An antibody Fv against a Streptomyces Activator of Hsp90 ATPase 1 family protein

The target, an Activator of Hsp90 ATPase 1 family protein from Streptomyces: MTTTLPLRAHVADGRYTVSTIELVDPMPDGMAFETMVFDTIVDDEVDSRRYRTSTEAVSGHAAFLREIQLIEDALAP

The starting Fv, with VH and VL each numbered sequentially: VH: QVQLVQSGAEVKKPGASVKVSCKAFGYNFTTFYIHWVRQAPGQGLEWVGWIKPADGETNYAQKFQGRVTMTRDTSISTAYMELSRLRSDDTAVYYCARENTISDALDIWGQGTMVTVSS VL: DIQMTQSPSSVSASVGDRVTIACRASESNAKGLNWYQQRPGKAPQLLIYASQFLESGVPSRFSGSGSGTDFTLTINSLQPEDFATYYCQQQYKGPVTFGGGTKLEIK

Predicted complex (target, then binder):
Amino acid sequence: MTTTLPLRAHVADGRYTVSTIELVDPMPDGMAFETMVFDTIVDDEVDSRRYRTSTEAVSGHAAFLREIQLIEDALAP
Amino acid sequence: QVQLVQSGAEVKKPGASVKVSCKAFGYNFTTFYIHWVRQAPGQGLEWVGWIKPADGETNYAQKFQGRVTMTRDTSISTAYMELSRLRSDDTAVYYCARENTISDALDIWGQGTMVTVSS
Amino acid sequence: DIQMTQSPSSVSASVGDRVTIACRASESNAKGLNWYQQRPGKAPQLLIYASQFLESGVPSRFSGSGSGTDFTLTINSLQPEDFATYYCQQQYKGPVTFGGGTKLEIK
Repeated sequence: MTTTLPLRAHVADGRYTVSTIELVDPMPDGMAFETMVFDTIVDDEVDSRRYRTSTEAVSGHAAFLREIQLIEDALAP
Repeated sequence: QVQLVQSGAEVKKPGASVKVSCKAFGYNFTTFYIHWVRQAPGQGLEWVGWIKPADGETNYAQKFQGRVTMTRDTSISTAYMELSRLRSDDTAVYYCARENTISDALDIWGQGTMVTVSS
Repeated sequence: DIQMTQSPSSVSASVGDRVTIACRASESNAKGLNWYQQRPGKAPQLLIYASQFLESGVPSRFSGSGSGTDFTLTINSLQPEDFATYYCQQQYKGPVTFGGGTKLEIK
């Protein structure tokens, strides 16, 4: 596995942009990585997740994409 | 850091009104619906309604229609719920909660505001 | 309105046990259910959304499943902090409704 940060993807026909980065300044609790989800319809960040390690962040990014797509598929005609 | 902070406990007499506030921190207040949910002592959760902070649109449970008014002030990121013509069975903890736009689940809850209605 | 029937209303269990809590909707629910945990004296917290997805920070011993009208929450290897009341909730149709709750007590 050679996937490295930053990661960026589009899901749900481009409605959501999912970005995962290493934070410039880690959080006091040791969280050093963040996934942010932007909704292009409301034009804003609508969710985020934080992680301690880059391995967790890469896995979390993929999991977030799958979850969003599954939710959107359940709502589609 | 994302949180909802509610106003303090209230004691009211039957027939009065109460207005509970819910201030949002750490996110863009207008992006997410705010729900109000109450819980009488020892009882389960009961949905009161929601407000869309961007435009003030509301939706109330039928039981509260005509007695509840939900408002917001976007300049201070605060939602309000006012319940009128109080009676003893309105005694409950009133929660505000944020609806997640992806899942529609209530992902952030305020700490609750106890409203006691007694003669 | 969609009624949510939650069972059992209470359960006594020991640390390390596996517990399953059921929720039944009066109508088929395409969006699935959300599950909340409420510890005594605290606000509810989101545990599971869309029937199966864990909210961030929720331990993997929690799982959710189900579709249509029948949904379950399972807690594997109970920990002391899991003794709380659990609520299911739907937002698919009509007013938001919650199940009646399941109180999980230590044996």

All structures and binding outcomes here are computed predictions, not laboratory measurements.

1. The first swap is VL Lys31→Ile, in CDR-L1, where the lysine rests against target Leu75. Once it is made, the predicted interaction is severely undermined. No reliable pose emerges, so contacts cannot explain the loss. The starting Fv remains the working design.

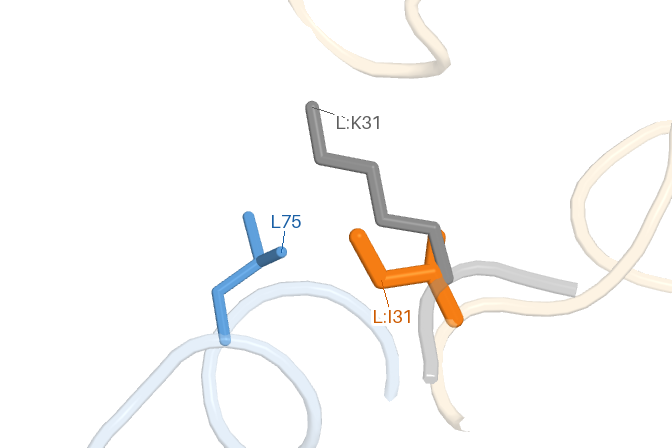
VL Lys31→Ile is overlaid on the earlier pose near target Leu75, with the old side chain gray, the new one orange and the target blue. Throughout, dashed lines are the polar contacts of just the one model drawn; a bond that most other predictions lack is treated as absent in the text.

2. VH Phe32→Tyr is paired with VH Ile102→Tyr. The CDR-H1 phenylalanine touches target Val46, and the CDR-H3 isoleucine nestles among target Tyr16, Val37, Val46 and Ile68. What follows is a large impairment of predicted binding. The Fv cannot be placed with confidence. Tyrosine may be too bulky and polar for the isoleucine's hydrophobic pocket, though either swap could be responsible.

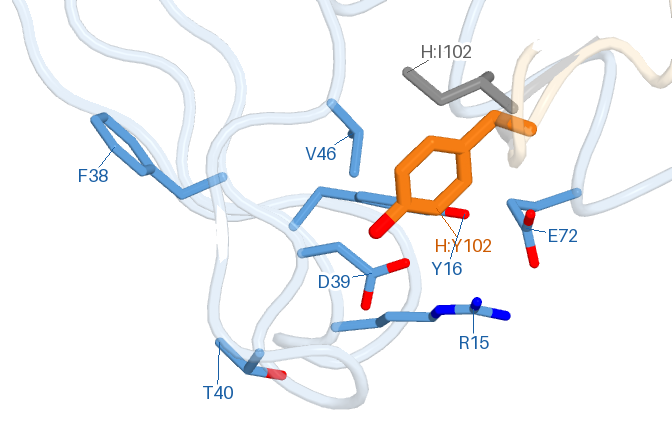
VH Ile102→Tyr is overlaid on the earlier pose among target residues including Tyr16, Asp39 and Val46.

3. VH Asp104→Arg replaces a CDR-H3 residue that has no steady contact with the target. The prediction is improved binding, and this becomes the working design. The arginine only grazes target Leu75, while VH Thr31 gains packing against target Asp44 and VL Lys31 a hydrogen bond to the backbone of target Ala76. Trading a negative charge for a positive one plausibly suits this acidic target.

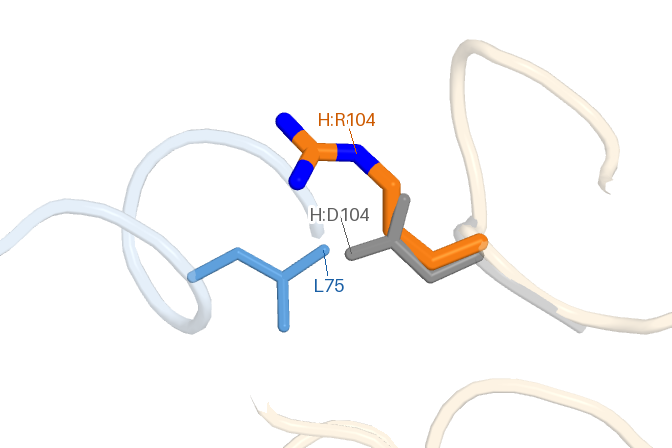
VH Asp104→Arg is shown beside target Leu75.

4. VH Thr101→Arg changes a CDR-H3 residue lying against target Val46. Under this swap, modelled binding is better, and it is carried forward. The arginine keeps that contact, reaches target Val42 and forms a salt bridge with target Asp39, despite the nearby positive charge of target Arg15. VH Ile102 loses its packing with target Ile71. The gain may come from the charge pair or from more suitable nonpolar packing than threonine offers.

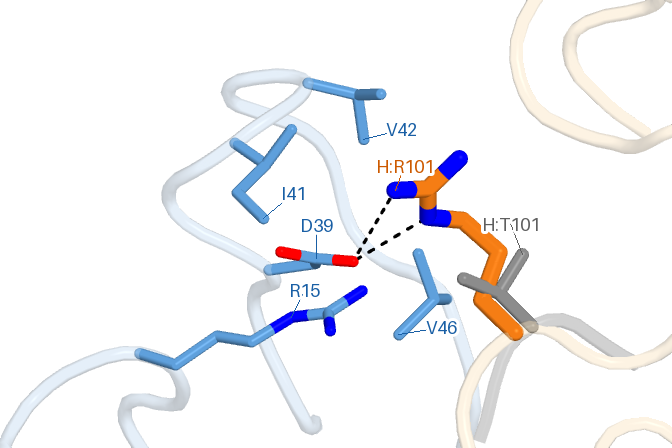
VH Thr101→Arg is shown with target Arg15, Asp39, Val42 and Val46.

5. VL Lys31→Ile returns, now in an Fv where the lysine merely brushes target Ala74 and Leu75. Once the swap is made, the predicted interaction is about the same, and the working design stands. The isoleucine lies against target Ile71, Ala74 and Leu75, and VH Thr31 picks up target Val42. The contrast with design 1 suggests that a swap's cost depends on the rest of the interface.

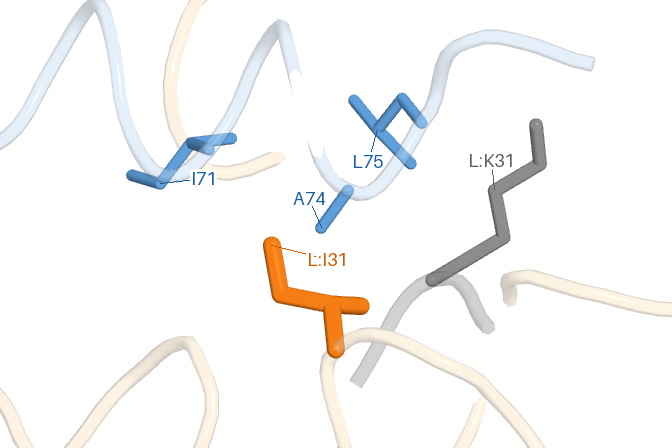
VL Lys31→Ile is shown with target Ile71, Ala74 and Leu75.

6. The Fv is changed by VH Ser103→Asp, at a CDR-H3 serine in glancing contact with target Ile71. A severe impairment of predicted binding follows, with no dependable pose. A carboxylate may be costly to strip of water beside a hydrophobic side chain, particularly on an already acidic target.

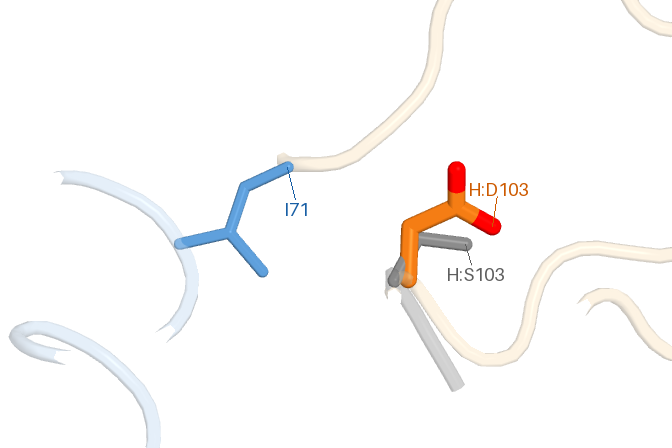
VH Ser103→Asp is shown beside target Ile71.

7. VH Phe32→Arg comes with VH Arg101→Val. Both old residues touch target Val46, and the arginine also engages target Asp39 and Val42. The prediction is weaker binding than the working design's. Both new residues still meet target Val46, with VH Arg32 hydrogen bonding to its backbone. Some packing is gained elsewhere, but the salt bridge disappears, as does the hydrogen bond from VH Thr31 to target Asp44. This design alone cannot apportion the loss.

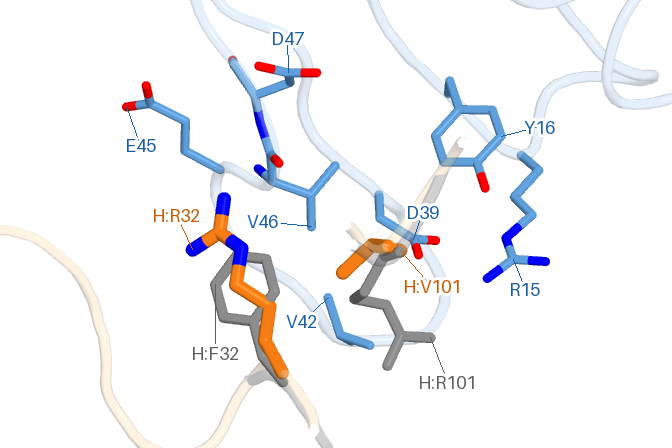
VH Phe32→Arg and VH Arg101→Val are shown with target residues including Asp39, Val42 and Val46.

8. VL Asn29→Ile is combined with VL Lys31→Ile in CDR-L1. The asparagine has no lasting target contact, and the lysine skims target Ala74 and Leu75. Under the pair, predicted binding is better, and both enter the working design. VL Ile31 settles against those two residues, while VL Ile29 just reaches target Leu75. VH Ile102 gains target Phe64, and VH Arg104 rests on target Leu75 and hydrogen bonds to its backbone. Since VL Ile31 alone is neutral in design 5, VL Ile29 seems to matter, alone or with its partner, perhaps by adjusting how the loops sit.

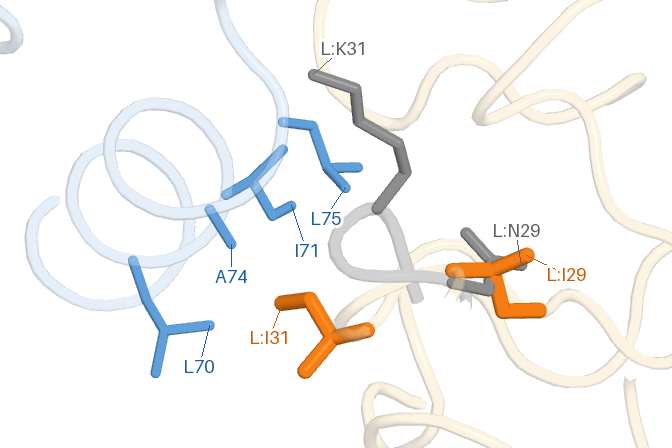
VL Asn29→Ile and VL Lys31→Ile are shown near target Leu70, Ile71, Ala74 and Leu75, with the old Fv overlaid on the new pose.

9. VH Thr31→Ser trims a CDR-H1 residue that touches and hydrogen bonds to target Asp44. Once it is made, the modelled interaction is preserved, and the threonine stays. Serine keeps both contacts and also meets target Val42. The hydroxyl appears sufficient here, and the methyl group dispensable.

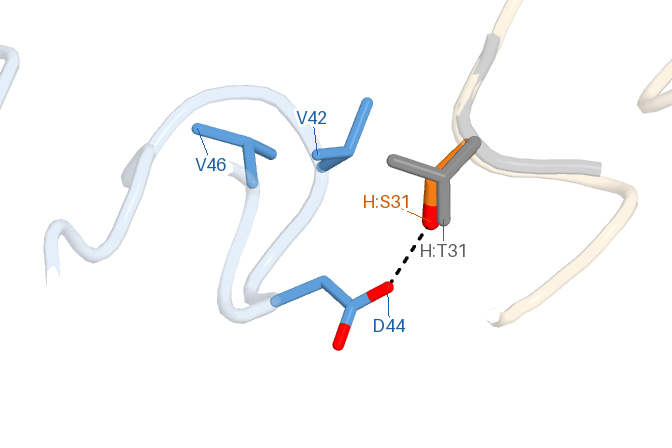
VH Thr31→Ser is shown with target Val42, Asp44 and Val46.

10. VH Thr31→Lys and VH Ser103→Ile replace, respectively, a hydrogen bond partner of target Asp44 and a light contact with target Ile71. What follows is a large drop in predicted binding. The lysine forms a salt bridge with target Asp44, and the isoleucine still only grazes target Ile71. However, VH Arg101 loses its backbone hydrogen bond to target Tyr16 and its packing with target Val42 and Val46. Bulk at VH 103 may displace CDR-H3, though the swaps are not tested separately.

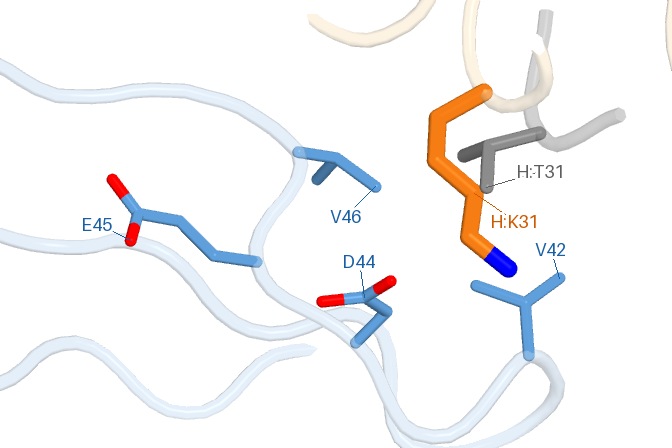
VH Thr31→Lys is shown with target Val42, Asp44, Glu45 and Val46.

11. VH Thr31→Ala accompanies VH Arg101→Leu. The threonine hydrogen bonds to target Asp44, and the arginine engages target Tyr16, Asp39, Val42 and Val46. Binding is predicted to weaken relative to the working design. The alanine only brushes target Val42, the leucine retains just target Val46, and VH Ile102 loses target Phe64. Removing polar contacts at two sites together may account for the decline.

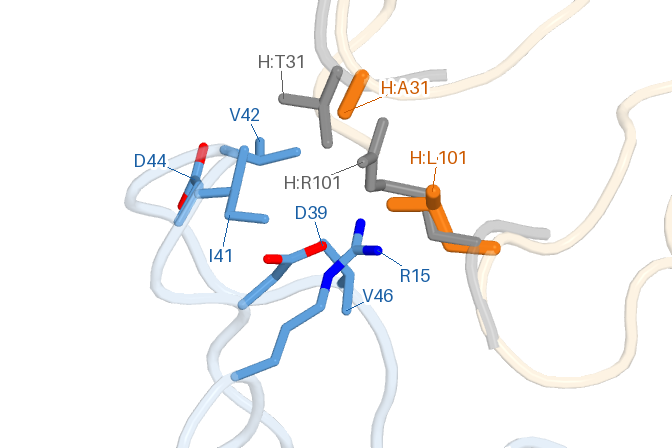
VH Thr31→Ala and VH Arg101→Leu are shown with target residues including Asp39, Val42, Asp44 and Val46.

12. VL Ile31→Tyr is paired with VL Tyr49→Arg. The isoleucine covers target Ala74 and Leu75, while the framework tyrosine hydrogen bonds to target Arg49 and Glu67 and leans on target Ile71. Under these swaps, computed binding is worse. The new arginine pairs with target Glu67 but gives up target Ile71 and sits near the like charge of target Arg49. VL Tyr31 touches only target Ala74, and CDR-H3 sheds contacts too. Repulsion and lost packing plausibly outweigh the salt bridge.

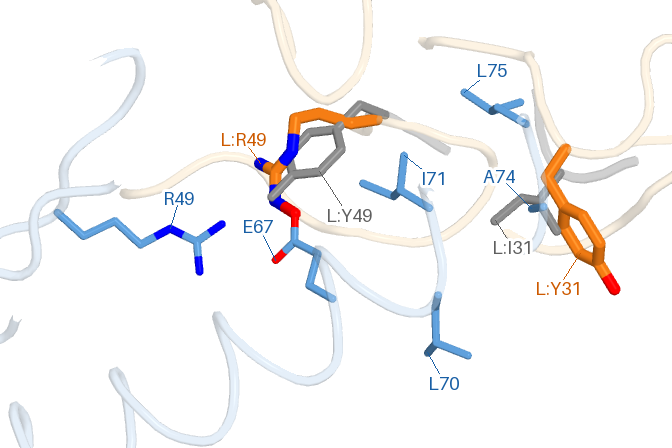
VL Ile31→Tyr and VL Tyr49→Arg are shown with target residues including Arg49, Glu67, Ile71 and Ala74.

13. VH Ala54→Ser alters a CDR-H2 residue with no persistent target contact. Once it is made, the predicted interaction holds level, and the working design is retained. The serine finds no partner either, as expected for a position outside the interface.

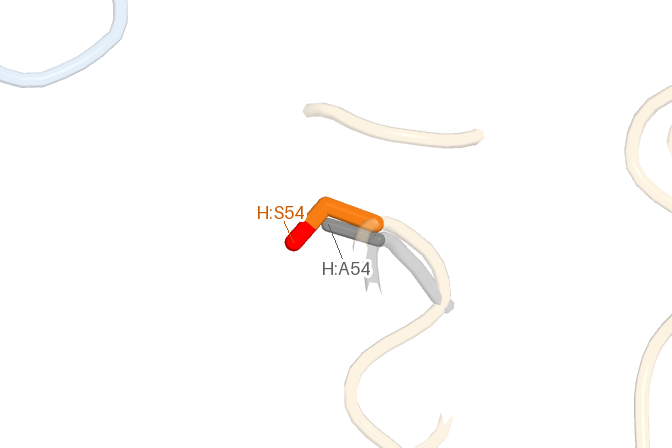
VH Ala54→Ser is shown with no target residue near enough to draw.

14. The Fv is changed by VH Asn100→Leu and VL Tyr92→Thr. The CDR-H3 asparagine hydrogen bonds to target Asp47, and the CDR-L3 tyrosine rests on target Leu75. The predicted result is impaired binding. Leucine and threonine make only faint contact, with target Val46 and Leu75 respectively. VH Arg101 loses its bond to target Tyr16, and VH Ile102 trades target Val37 and Asp47 for Ile71. Either the missing amide or the missing ring could be responsible.

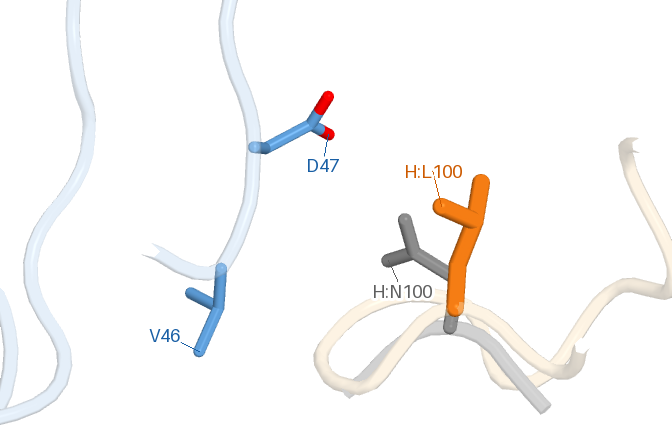
VH Asn100→Leu is shown with target Val46 and Asp47.

15. VH Arg101→Val now comes alone, replacing the residue that engages target Tyr16, Asp39, Val42 and Val46. The prediction is essentially unchanged binding, and the arginine stays. Valine touches only target Val46, so the salt bridge appears dispensable, perhaps because repulsion from target Arg15 offsets it. This points toward VH Phe32→Arg as the liability in design 7, although the background differs.

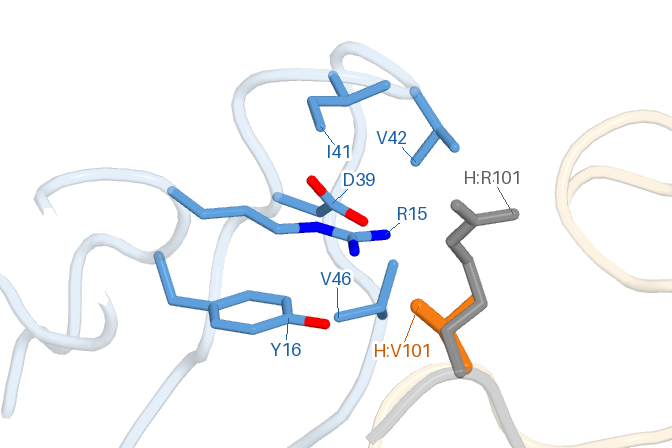
VH Arg101→Val is shown with target residues including Arg15, Tyr16, Asp39 and Val46.

16. VL Ala30→Asn enlarges a CDR-L1 residue that skims target Ala74 and Leu75. Under this swap, modelled binding is about the same, and it is not adopted. The asparagine lies against target Ala74 and hydrogen bonds to its backbone. At the rim of the interface, such a bond may simply replace one made with water.

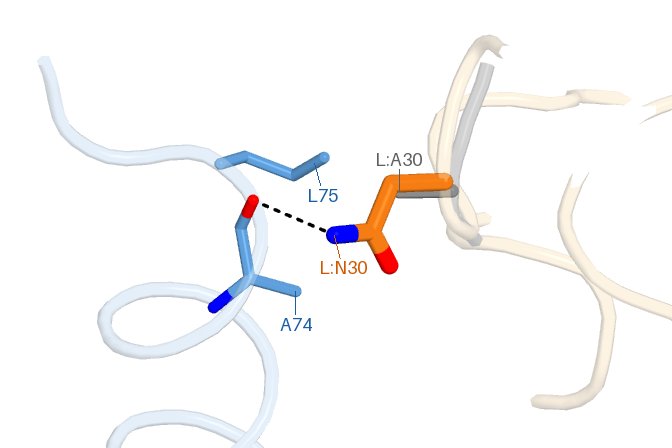
VL Ala30→Asn is shown with target Ala74 and Leu75.

17. VH Ser103→Trp and VL Ile29→Asp replace residues in light contact with target Ile71 and Leu75, respectively. Once both are made, the predicted interaction is severely undermined. No trustworthy pose remains to inspect. The tryptophan may not fit, and the aspartate brings charge toward a hydrophobic patch, but their effects cannot be separated.

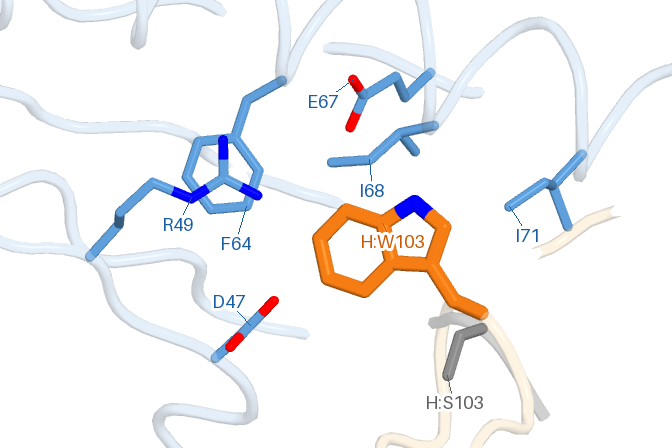
VH Ser103→Trp is shown with target residues including Phe64, Glu67, Ile68 and Ile71.

The best overall is design 8, which carries VH Thr101→Arg, VH Asp104→Arg, VL Asn29→Ile and VL Lys31→Ile. It is predicted to bind far better than the starting Fv, through a confidently modelled interface.

Its sequence: VH: QVQLVQSGAEVKKPGASVKVSCKAFGYNFTTFYIHWVRQAPGQGLEWVGWIKPADGETNYAQKFQGRVTMTRDTSISTAYMELSRLRSDDTAVYYCARENRISRALDIWGQGTMVTVSS VL: DIQMTQSPSSVSASVGDRVTIACRASESIAIGLNWYQQRPGKAPQLLIYASQFLESGVPSRFSGSGSGTDFTLTINSLQPEDFATYYCQQQYKGPVTFGGGTKLEIK

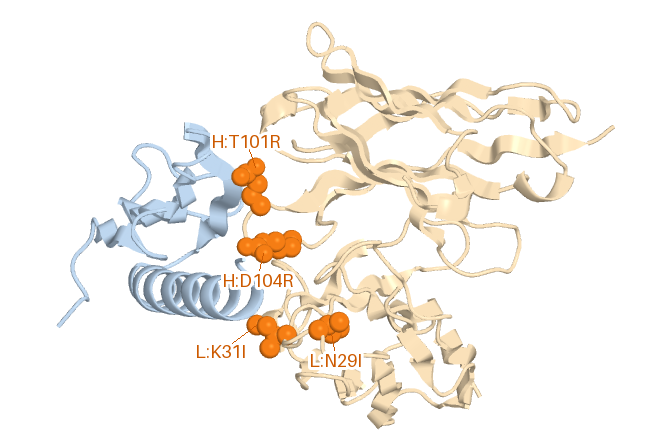
The whole final complex is shown with the target pale blue, the Fv pale orange and the side chains that differ from the start as orange spheres.

The predictions favor an interface centered on CDR-H3, with aliphatic VH Ile102 lodged between the target's strands and helix, against Tyr16, Val37, Val46, Phe64 and Ile68. Arginine is preferred to aspartate at VH 104, where it ultimately pairs with target Glu72 and contacts target Leu75. At VH 101, arginine and valine serve about equally against target Val46. Along the target's acidic strand, the favored designs keep neutral hydrogen bonding groups: VH Asn28 and a hydroxyl at VH 31 for Asp44, and VH Asn100 for Asp47. Aromatic VH Phe32 covers target Val46 between them.

Along the target's helix, the predictions favor hydrophobic and aromatic side chains: VL Ile29 and Ile31 together, with VL Tyr49, Ala50, Phe53 and Tyr92 retained. They argue for keeping VH 103 small and neutral, since every design replacing its serine fares far worse, although only aspartate is tested alone. Paired swaps also caution against tyrosine at VH 102 and arginine at VH 32 or VL 49. Above all, they disfavor buying a new salt bridge at the expense of established packing.